# Mutating a minibinder against a bacterial DNA-binding protein

The target was a bacterial DNA-binding protein, or possibly one domain of it.

Target sequence: MNRAELQKLSRLRAREAKTLLDTGYFCGSYYLMGYAVECALKAVIARRTQRYDFPNKKLAIESHSHDLACLLRAAGLQEKFDLALRGAPELRNHWRQIWQWNGGWRYTLNVSEAQARDFHHACTDRKYGLLSWLKAYW

Starting minibinder: GVRLSPEERAILRRMARLLREHGFDIETFPFGPSAEEEAFTRRLRRRYGQPFNEFAWRVNRLLARLGEEEFRAALLEIAQ

Predicted structure:
Amino acid sequence: MNRAELQKLSRLRAREAKTLLDTGYFCGSYYLMGYAVECALKAVIARRTQRYDFPNKKLAIESHSHDLACLLRAAGLQEKFDLALRGAPELRNHWRQIWQWNGGWRYTLNVSEAQARDFHHACTDRKYGLLSWLKAYW
Amino acid sequence: GVRLSPEERAILRRMARLLREHGFDIETFPFGPSAEEEAFTRRLRRRYGQPFNEFAWRVNRLLARLGEEEFRAALLEIAQ
């Protein structure tokens, strides 16, 4: 899947997550919202791969991860992100809520309304949302 | 002083116990985004399963409200 498709999928998953949140499907909302962030990170990785033309084993392994912290490192964003976290406590607080999400475990059982709403806000807040930050690089 | 509810104090008490049981020092543990915090959280999630995820979320909410310095101070006080 290429960069443009990943960008479109990220936006689609975020819209779907909002709809599920608004209609009371909190586990589904939580899952799709994290997936939207994962797709955004994978779009950045796809952009980076297009620039360098030197894929390596570590990048290939990390790019297939469902671990958002791992993907952020593979996207080459760690230094920029650390700087952003130092300058924006709100982004740092949002990241604390987000980084534990992953696609590899079953999390549809224990997601409350409050948890789903906090997570959605942490990802999509226009000023300090993680997805909003990532869009500058995807 | 930060005012803590009985629930928040219980969260801190459990967090302090978990850190010590797994060999971490509260004074030096990097509560910010870090590889060590990620490894700790992943290890606990593996051992305790999905119930740990709700606990971790509650810890992260408290950490966000207090900030790292105040969270550590409260945790040290509870652990005494």

None of these binders was made or assayed, so every structure and binding effect is a prediction.

Step 1. Arg61→Leu, in the binder's third helix, ranked worse than the starting design, which served as the first template. The mutation exchanged a positive charge for a hydrophobic branch. Neither sequence could be placed on the target with confidence, so no contact explained the difference.

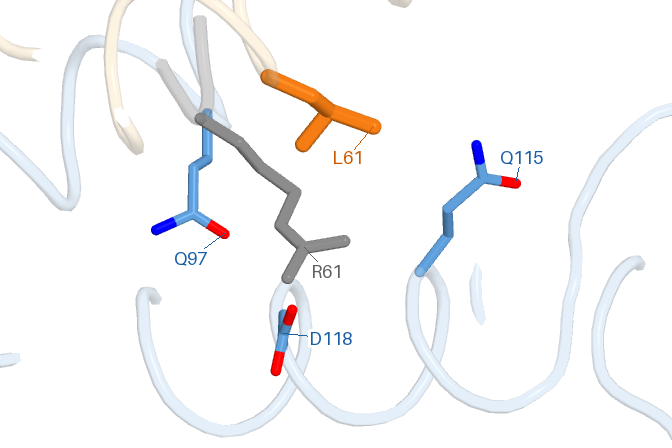
Arg61→Leu near target Gln97, Gln115 and Asp118, with the old side chain in gray, the new one in orange and the target's residues in blue. These views use one predicted model apiece and draw its polar contacts as dashes; the text follows the consensus of the predictions, so the two can differ.

Step 2. Asn60→Glu, in the same helix, was predicted to weaken binding. A neutral amide became a longer, negatively charged side chain. The binder's position remained uncertain, leaving the cause unknown, and the template stayed as it was.

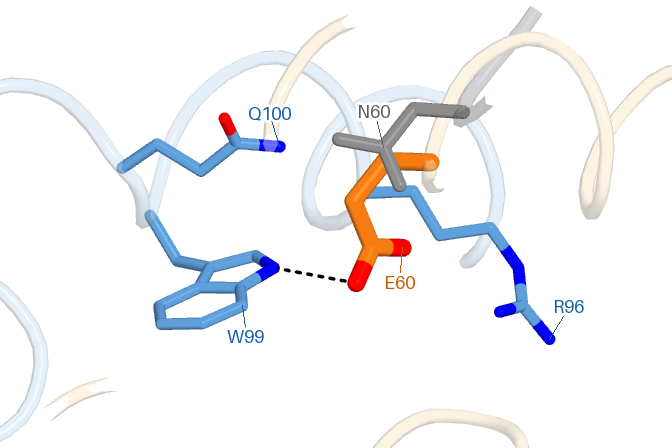
Asn60→Glu beside target Arg96, Trp99 and Gln100.

Step 3. Glu27→Ala, in a binder loop, together with Arg45→Gln, in the second helix, ranked better, and the pair entered the template. The complex now had a credible arrangement. Gln45 hydrogen-bonded to the backbone of target Gln100, a task suited to a neutral amide, while Ala27 had no consistent contact with the target. Because the mutations came together, neither could be credited alone.

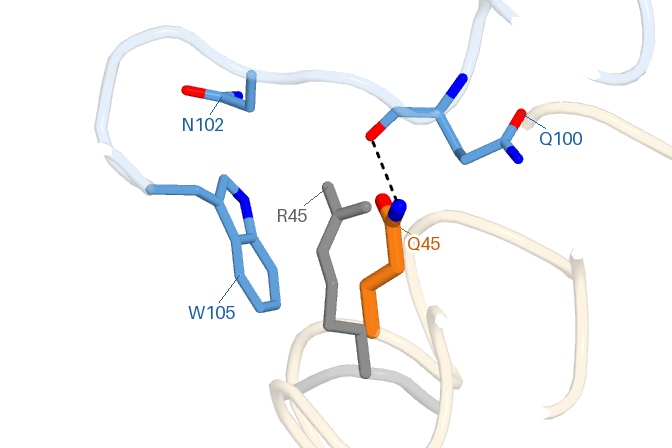
Arg45→Gln among target Gln100, Asn102 and Trp105.

Step 4. With Arg42→Tyr, in the second helix, the modelled interaction got weaker. In the template, Arg42 formed a salt bridge with target Asp67 and a hydrogen bond to the backbone of target Trp99. Tyrosine can donate a hydrogen bond but has no positive charge to offer the aspartate, which may be why the mutant could not be positioned reliably.

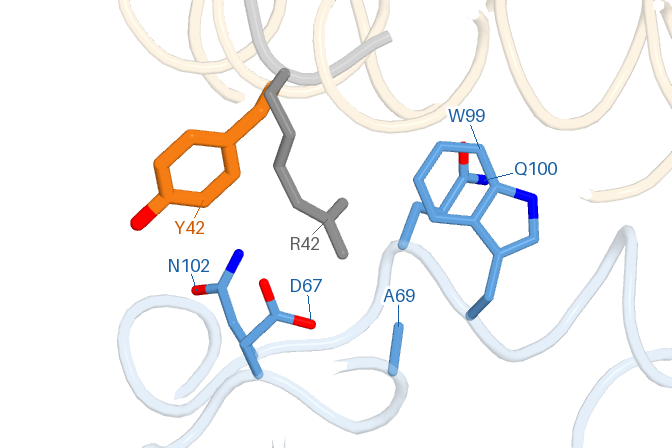
Arg42→Tyr with target Asp67, Ala69, Trp99, Gln100 and Asn102.

Step 5. Glu37→Pro, also in the second helix, was predicted to be damaging. The glutamate had rested against target Trp99, which the proline only grazed. Binder Glu38 gained a hydrogen bond to target Trp95 but lost its salt bridge to Arg73. Binder Gln45 and Gln50 also gave up contacts with target Gln100 and Thr108, respectively. Proline's short reach and constrained backbone may both have contributed.

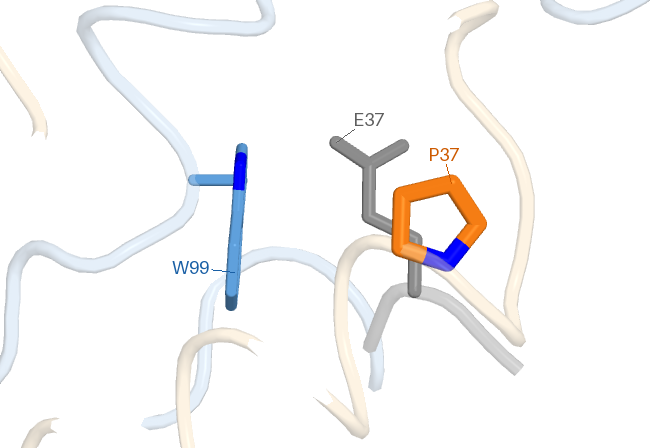
Glu37→Pro next to target Trp99.

Step 6. Trp57→Arg, in the third helix, was predicted to bind worse. The tryptophan had lain against target Ala114, Gln115 and Asp118 and hydrogen-bonded to that aspartate. Arginine did not pair with Asp118, but instead packed against target Tyr30 and hydrogen-bonded to the backbone of Leu109. Other contacts shifted too: binder Glu54 engaged target Asn110, while binder Pro33 left target Leu85. The site appeared to prefer the indole, which combines a broad, rigid face with a hydrogen-bond donor.

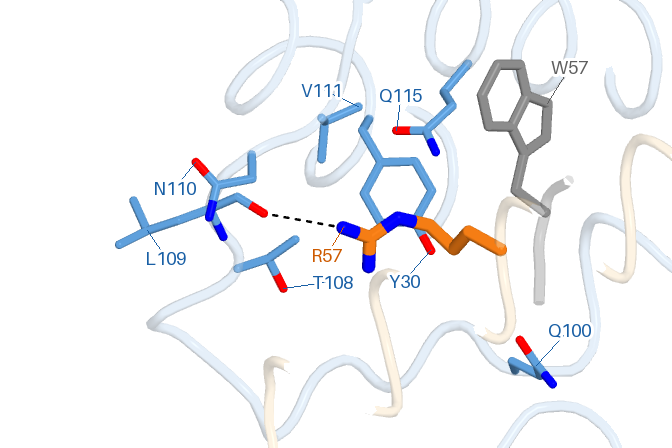
Trp57→Arg with target residues including Tyr30, Leu109, Asn110 and Gln115.

Step 7. Glu38→Asp shortened a second-helix side chain by one methylene and ranked worse. Glu38 had packed against target Trp99 and formed a salt bridge with Arg73, although it lay close to the like charge of Asp67. Aspartate kept the packing and escaped that repulsion, but lost the salt bridge. The extra reach of glutamate seemed to be worth its electrostatic cost.

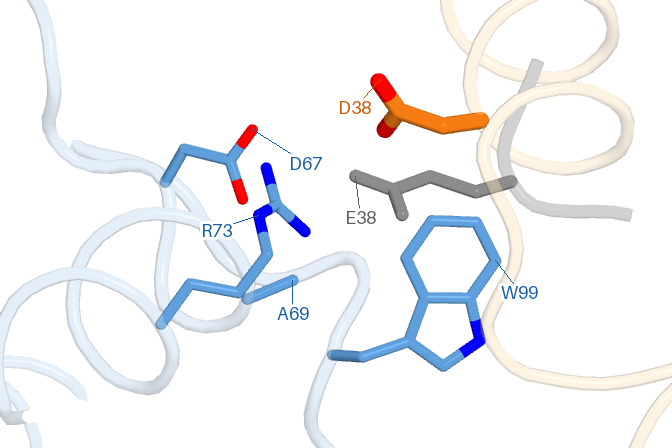
Glu38→Asp with target Asp67, Ala69, Arg73 and Trp99.

Step 8. Asn60→Phe was predicted to weaken binding severely. In the template, Asn60 sat against target Arg96 and hydrogen-bonded to its backbone. With phenylalanine, the model no longer gave a trustworthy complex. The ring is bulkier and cannot make that bond, so the position probably needed a compact hydrogen-bond donor.

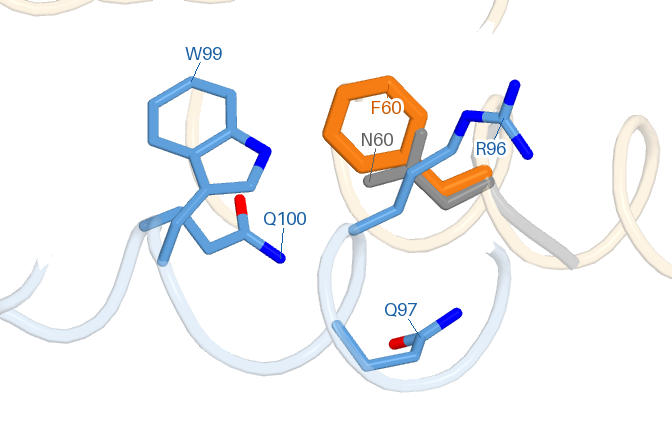
Asn60→Phe near target Arg96, Gln97, Trp99 and Gln100.

Step 9. The double mutation Glu38→Asn and Arg42→Asn ranked far worse. It removed the charges that had paired binder Glu38 with target Arg73 and binder Arg42 with target Asp67, and shortened both side chains that contacted target Trp99. No dependable binding arrangement remained. Losing these interactions was a plausible cause, although the damage could not be divided between the mutations.

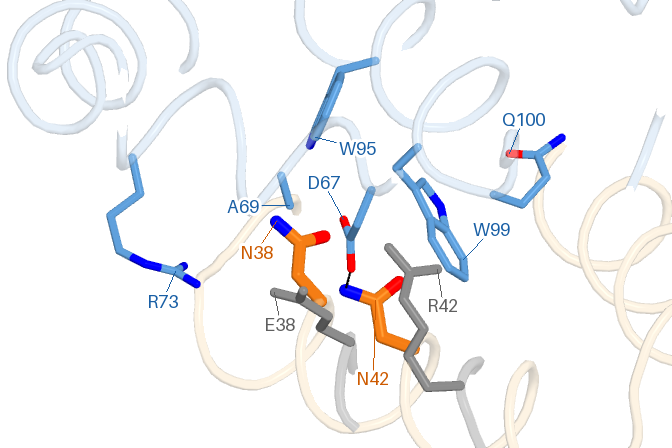
Glu38→Asn and Arg42→Asn with target residues including Asp67, Arg73, Trp95 and Trp99.

Step 10. For Asn60→Asp, the modelled interaction got much weaker. The binder's placement became uncertain, even though aspartate is almost the same shape as asparagine. A carboxylate cannot donate a hydrogen bond to a backbone carbonyl, as the amide presumably did at target Arg96. Glutamate and phenylalanine also lacked a donor, suggesting that this mattered more than size or a charge complementary to the arginine.

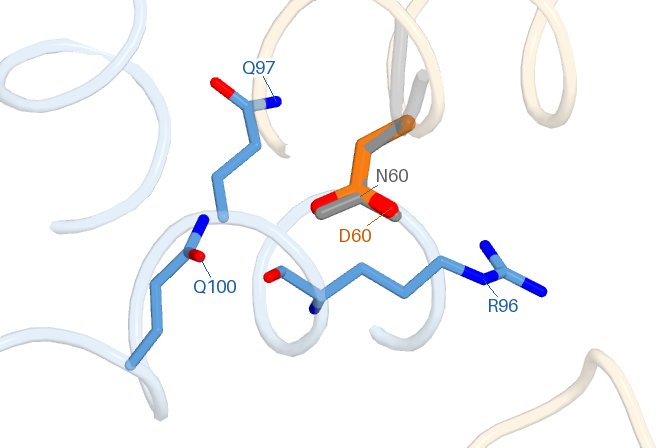
Asn60→Asp beside target Arg96, Gln97 and Gln100.

Step 11. Arg42→Gly combined with Glu54→Gln, in the third helix, was predicted to be highly damaging. Glycine removed the side chain that had reached target Asp67 and the Trp99 backbone, and it tends to destabilize helices. Glu54 had only brushed target Gln115. The mutant had no reliable position on the target, and although position 42 was the likelier cause, this step did not isolate it.

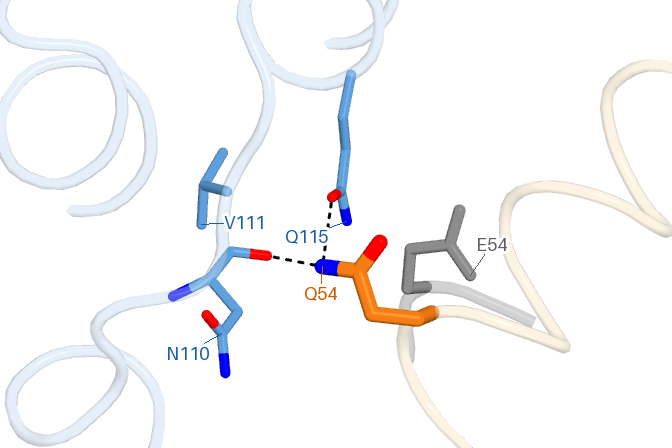
Glu54→Gln near target Asn110, Val111 and Gln115.

Step 12. Arg42→Gln was predicted to bind worse. Glutamine packed against target Trp99 but reproduced neither the salt bridge to Asp67 nor the backbone hydrogen bond. Binder Glu38 also lost its pairing with target Arg73. A fairly long polar side chain thus preserved the complex, but apparently could not stand in for arginine's charge and reach.

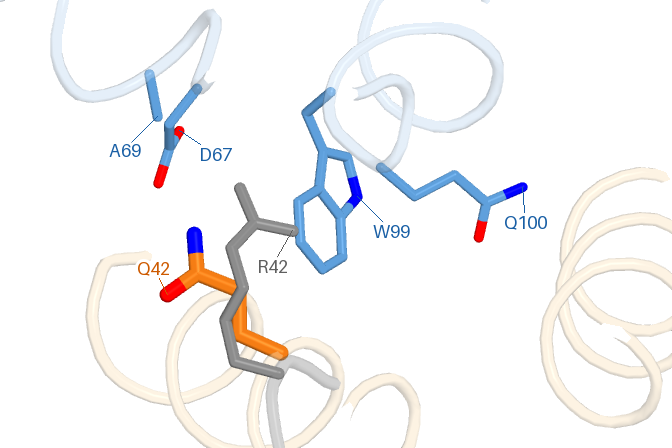
Arg42→Gln with target Asp67, Ala69, Trp99 and Gln100.

Step 13. Arg42→Phe ranked worse. As with tyrosine, the model could not settle on a complex. Target Trp99 might have seemed an inviting partner for an aromatic ring, but phenylalanine had no means of replacing the arginine's polar bonds to that residue's backbone and to Asp67.

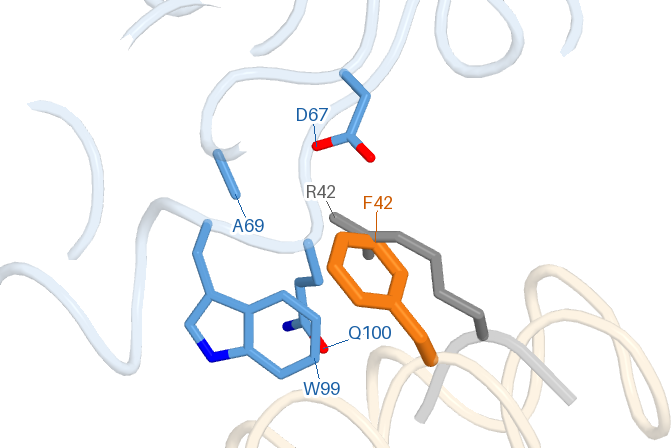
Arg42→Phe with target Asp67, Ala69, Trp99 and Gln100.

Step 14. Ser34→Glu, in the loop before the second helix, was predicted to strengthen binding and was carried into the template. Neither side chain made a persistent target contact, so the effect seemed indirect. Binder Pro33 gained packing against target Arg86 and left Trp95, while binder Glu37 now lay against target Arg96 and formed a salt bridge with it. Binder Glu38 lost its bridge to target Arg73, and binder Trp57 its packing on target Asp118. Added negative charge may have suited this arginine-rich part of the target, or helped to position the start of the helix.

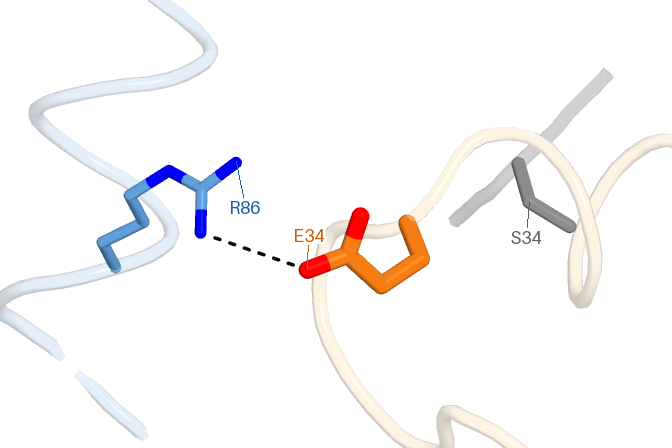
Ser34→Glu near target Arg86.

Step 15. Glu37→Asp was predicted to bind far worse. The glutamate had packed against target Arg96 and Trp99 and paired with the arginine's charge, whereas aspartate kept only a glancing contact with Trp99. The neighboring loop rearranged, with binder Glu34 gaining a salt bridge to target Arg92 and binder Pro33 moving from target Leu85 and Arg86 to Trp95. Together with the proline result, this suggested that position 37 needed length, since charge alone did not suffice.

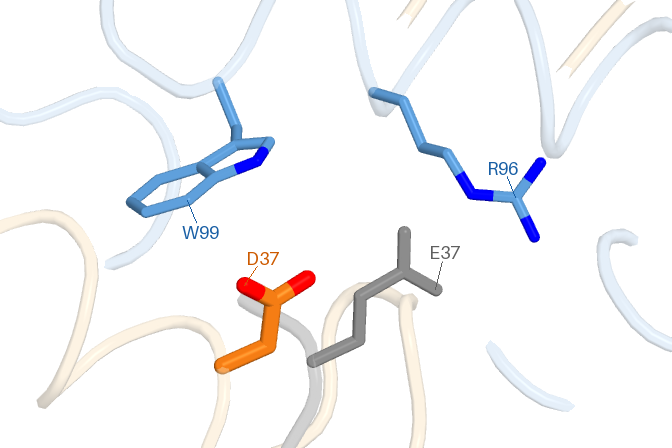
Glu37→Asp beside target Arg96 and Trp99.

Step 16. Thr41→Ala, in the second helix, was predicted to be advantageous and joined the template. Both side chains packed against target Trp99. Binder Arg42 now did so too, while binder Glu37 lost that contact and binder Gln45 lost its hydrogen bond to the backbone of target Gln100. This exchange did not clearly explain the gain. Alanine's small methyl group may have fitted the indole better, and alanine favors helices more than β-branched threonine does.

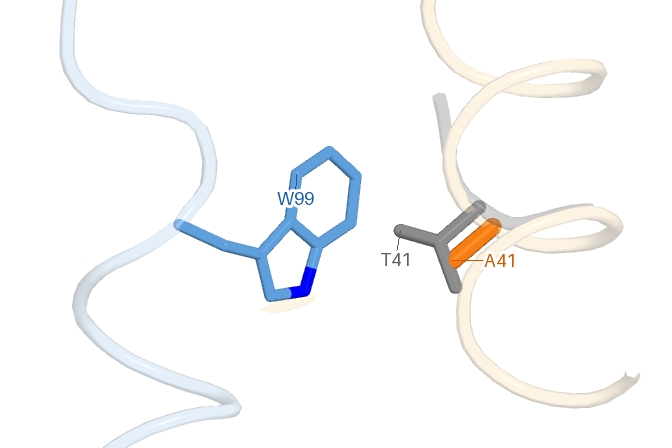
Thr41→Ala against target Trp99.

Step 17. Phe52→Tyr, in the third helix, was predicted to be tolerated, ranking about level with the template, which was retained. Neither ring made lasting contact with the target, so the added hydroxyl had no evident partner there. Elsewhere, binder Arg42 traded packing on target Trp99 for a hydrogen bond to its backbone, and binder Glu37 and Gln45 recovered the contacts lost in the previous step, without a net benefit.

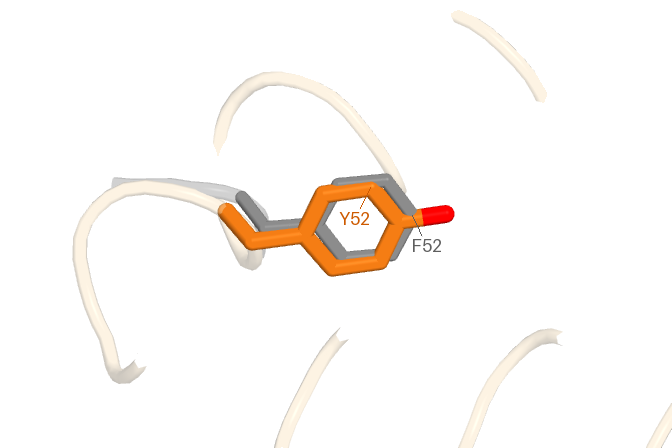
Phe52→Tyr, with no target residue close enough to be shown.

Step 18. Arg42→Val made the modelled interaction much weaker. Arginine had paired with target Asp67 while packing against Trp99, and with valine the binder could no longer be placed convincingly. Valine is short, uncharged and a relatively poor helix former. Like every other replacement here, it lacked the long, positively charged side chain that Asp67 seemed to call for.

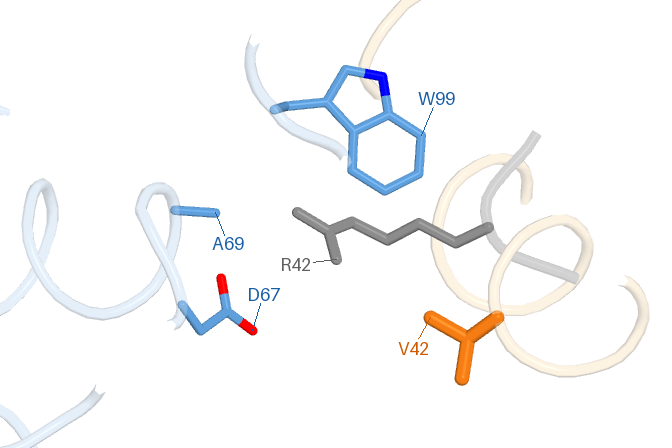
Arg42→Val near target Asp67, Ala69 and Trp99.

The best design was the template from step 16, carrying Glu27→Ala, Ser34→Glu, Thr41→Ala and Arg45→Gln. It ranked far better than the starting design, and its interface was predicted with confidence.

Final minibinder: GVRLSPEERAILRRMARLLREHGFDIATFPFGPEAEEEAFARRLQRRYGQPFNEFAWRVNRLLARLGEEEFRAALLEIAQ

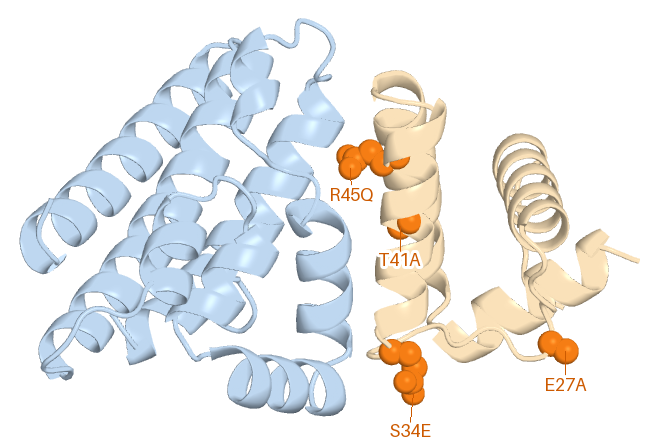
The final complex, with the target in pale blue, the binder in pale orange and the side chains that differ from the start as orange spheres.

The predictions favored a binder whose second helix surrounded target Trp99 with Glu38, a small Ala41, Arg42 and Gln45. Position 42 called for arginine to pair with target Asp67. Positions 37 and 38 did best with full-length glutamates, the first pairing with target Arg96 and the second hydrogen-bonding to target Trp95. In the third helix, the models preferred the amide of Asn60 at the backbone of target Arg96, and the indole of Trp57 against target Ala114, Gln115 and Asp118. Binder Arg61 added a salt bridge to that aspartate.

Other parts of the modelled interface were never varied. Binder Pro33 packed against target Leu85, Arg86 and Arg92, and binder Glu68 paired with target Arg92 and Arg96. Glutamate at position 34 was favored near this basic patch even without a steady contact of its own.

The predictions argued against shortening the glutamates at 37 and 38, placing proline at 37, neutralizing 42 or 61, exchanging Trp57 for arginine, and putting an acid or a phenyl ring at 60. Above all, they favored side chains with the reach to meet the target's charges and the donors to satisfy its backbone.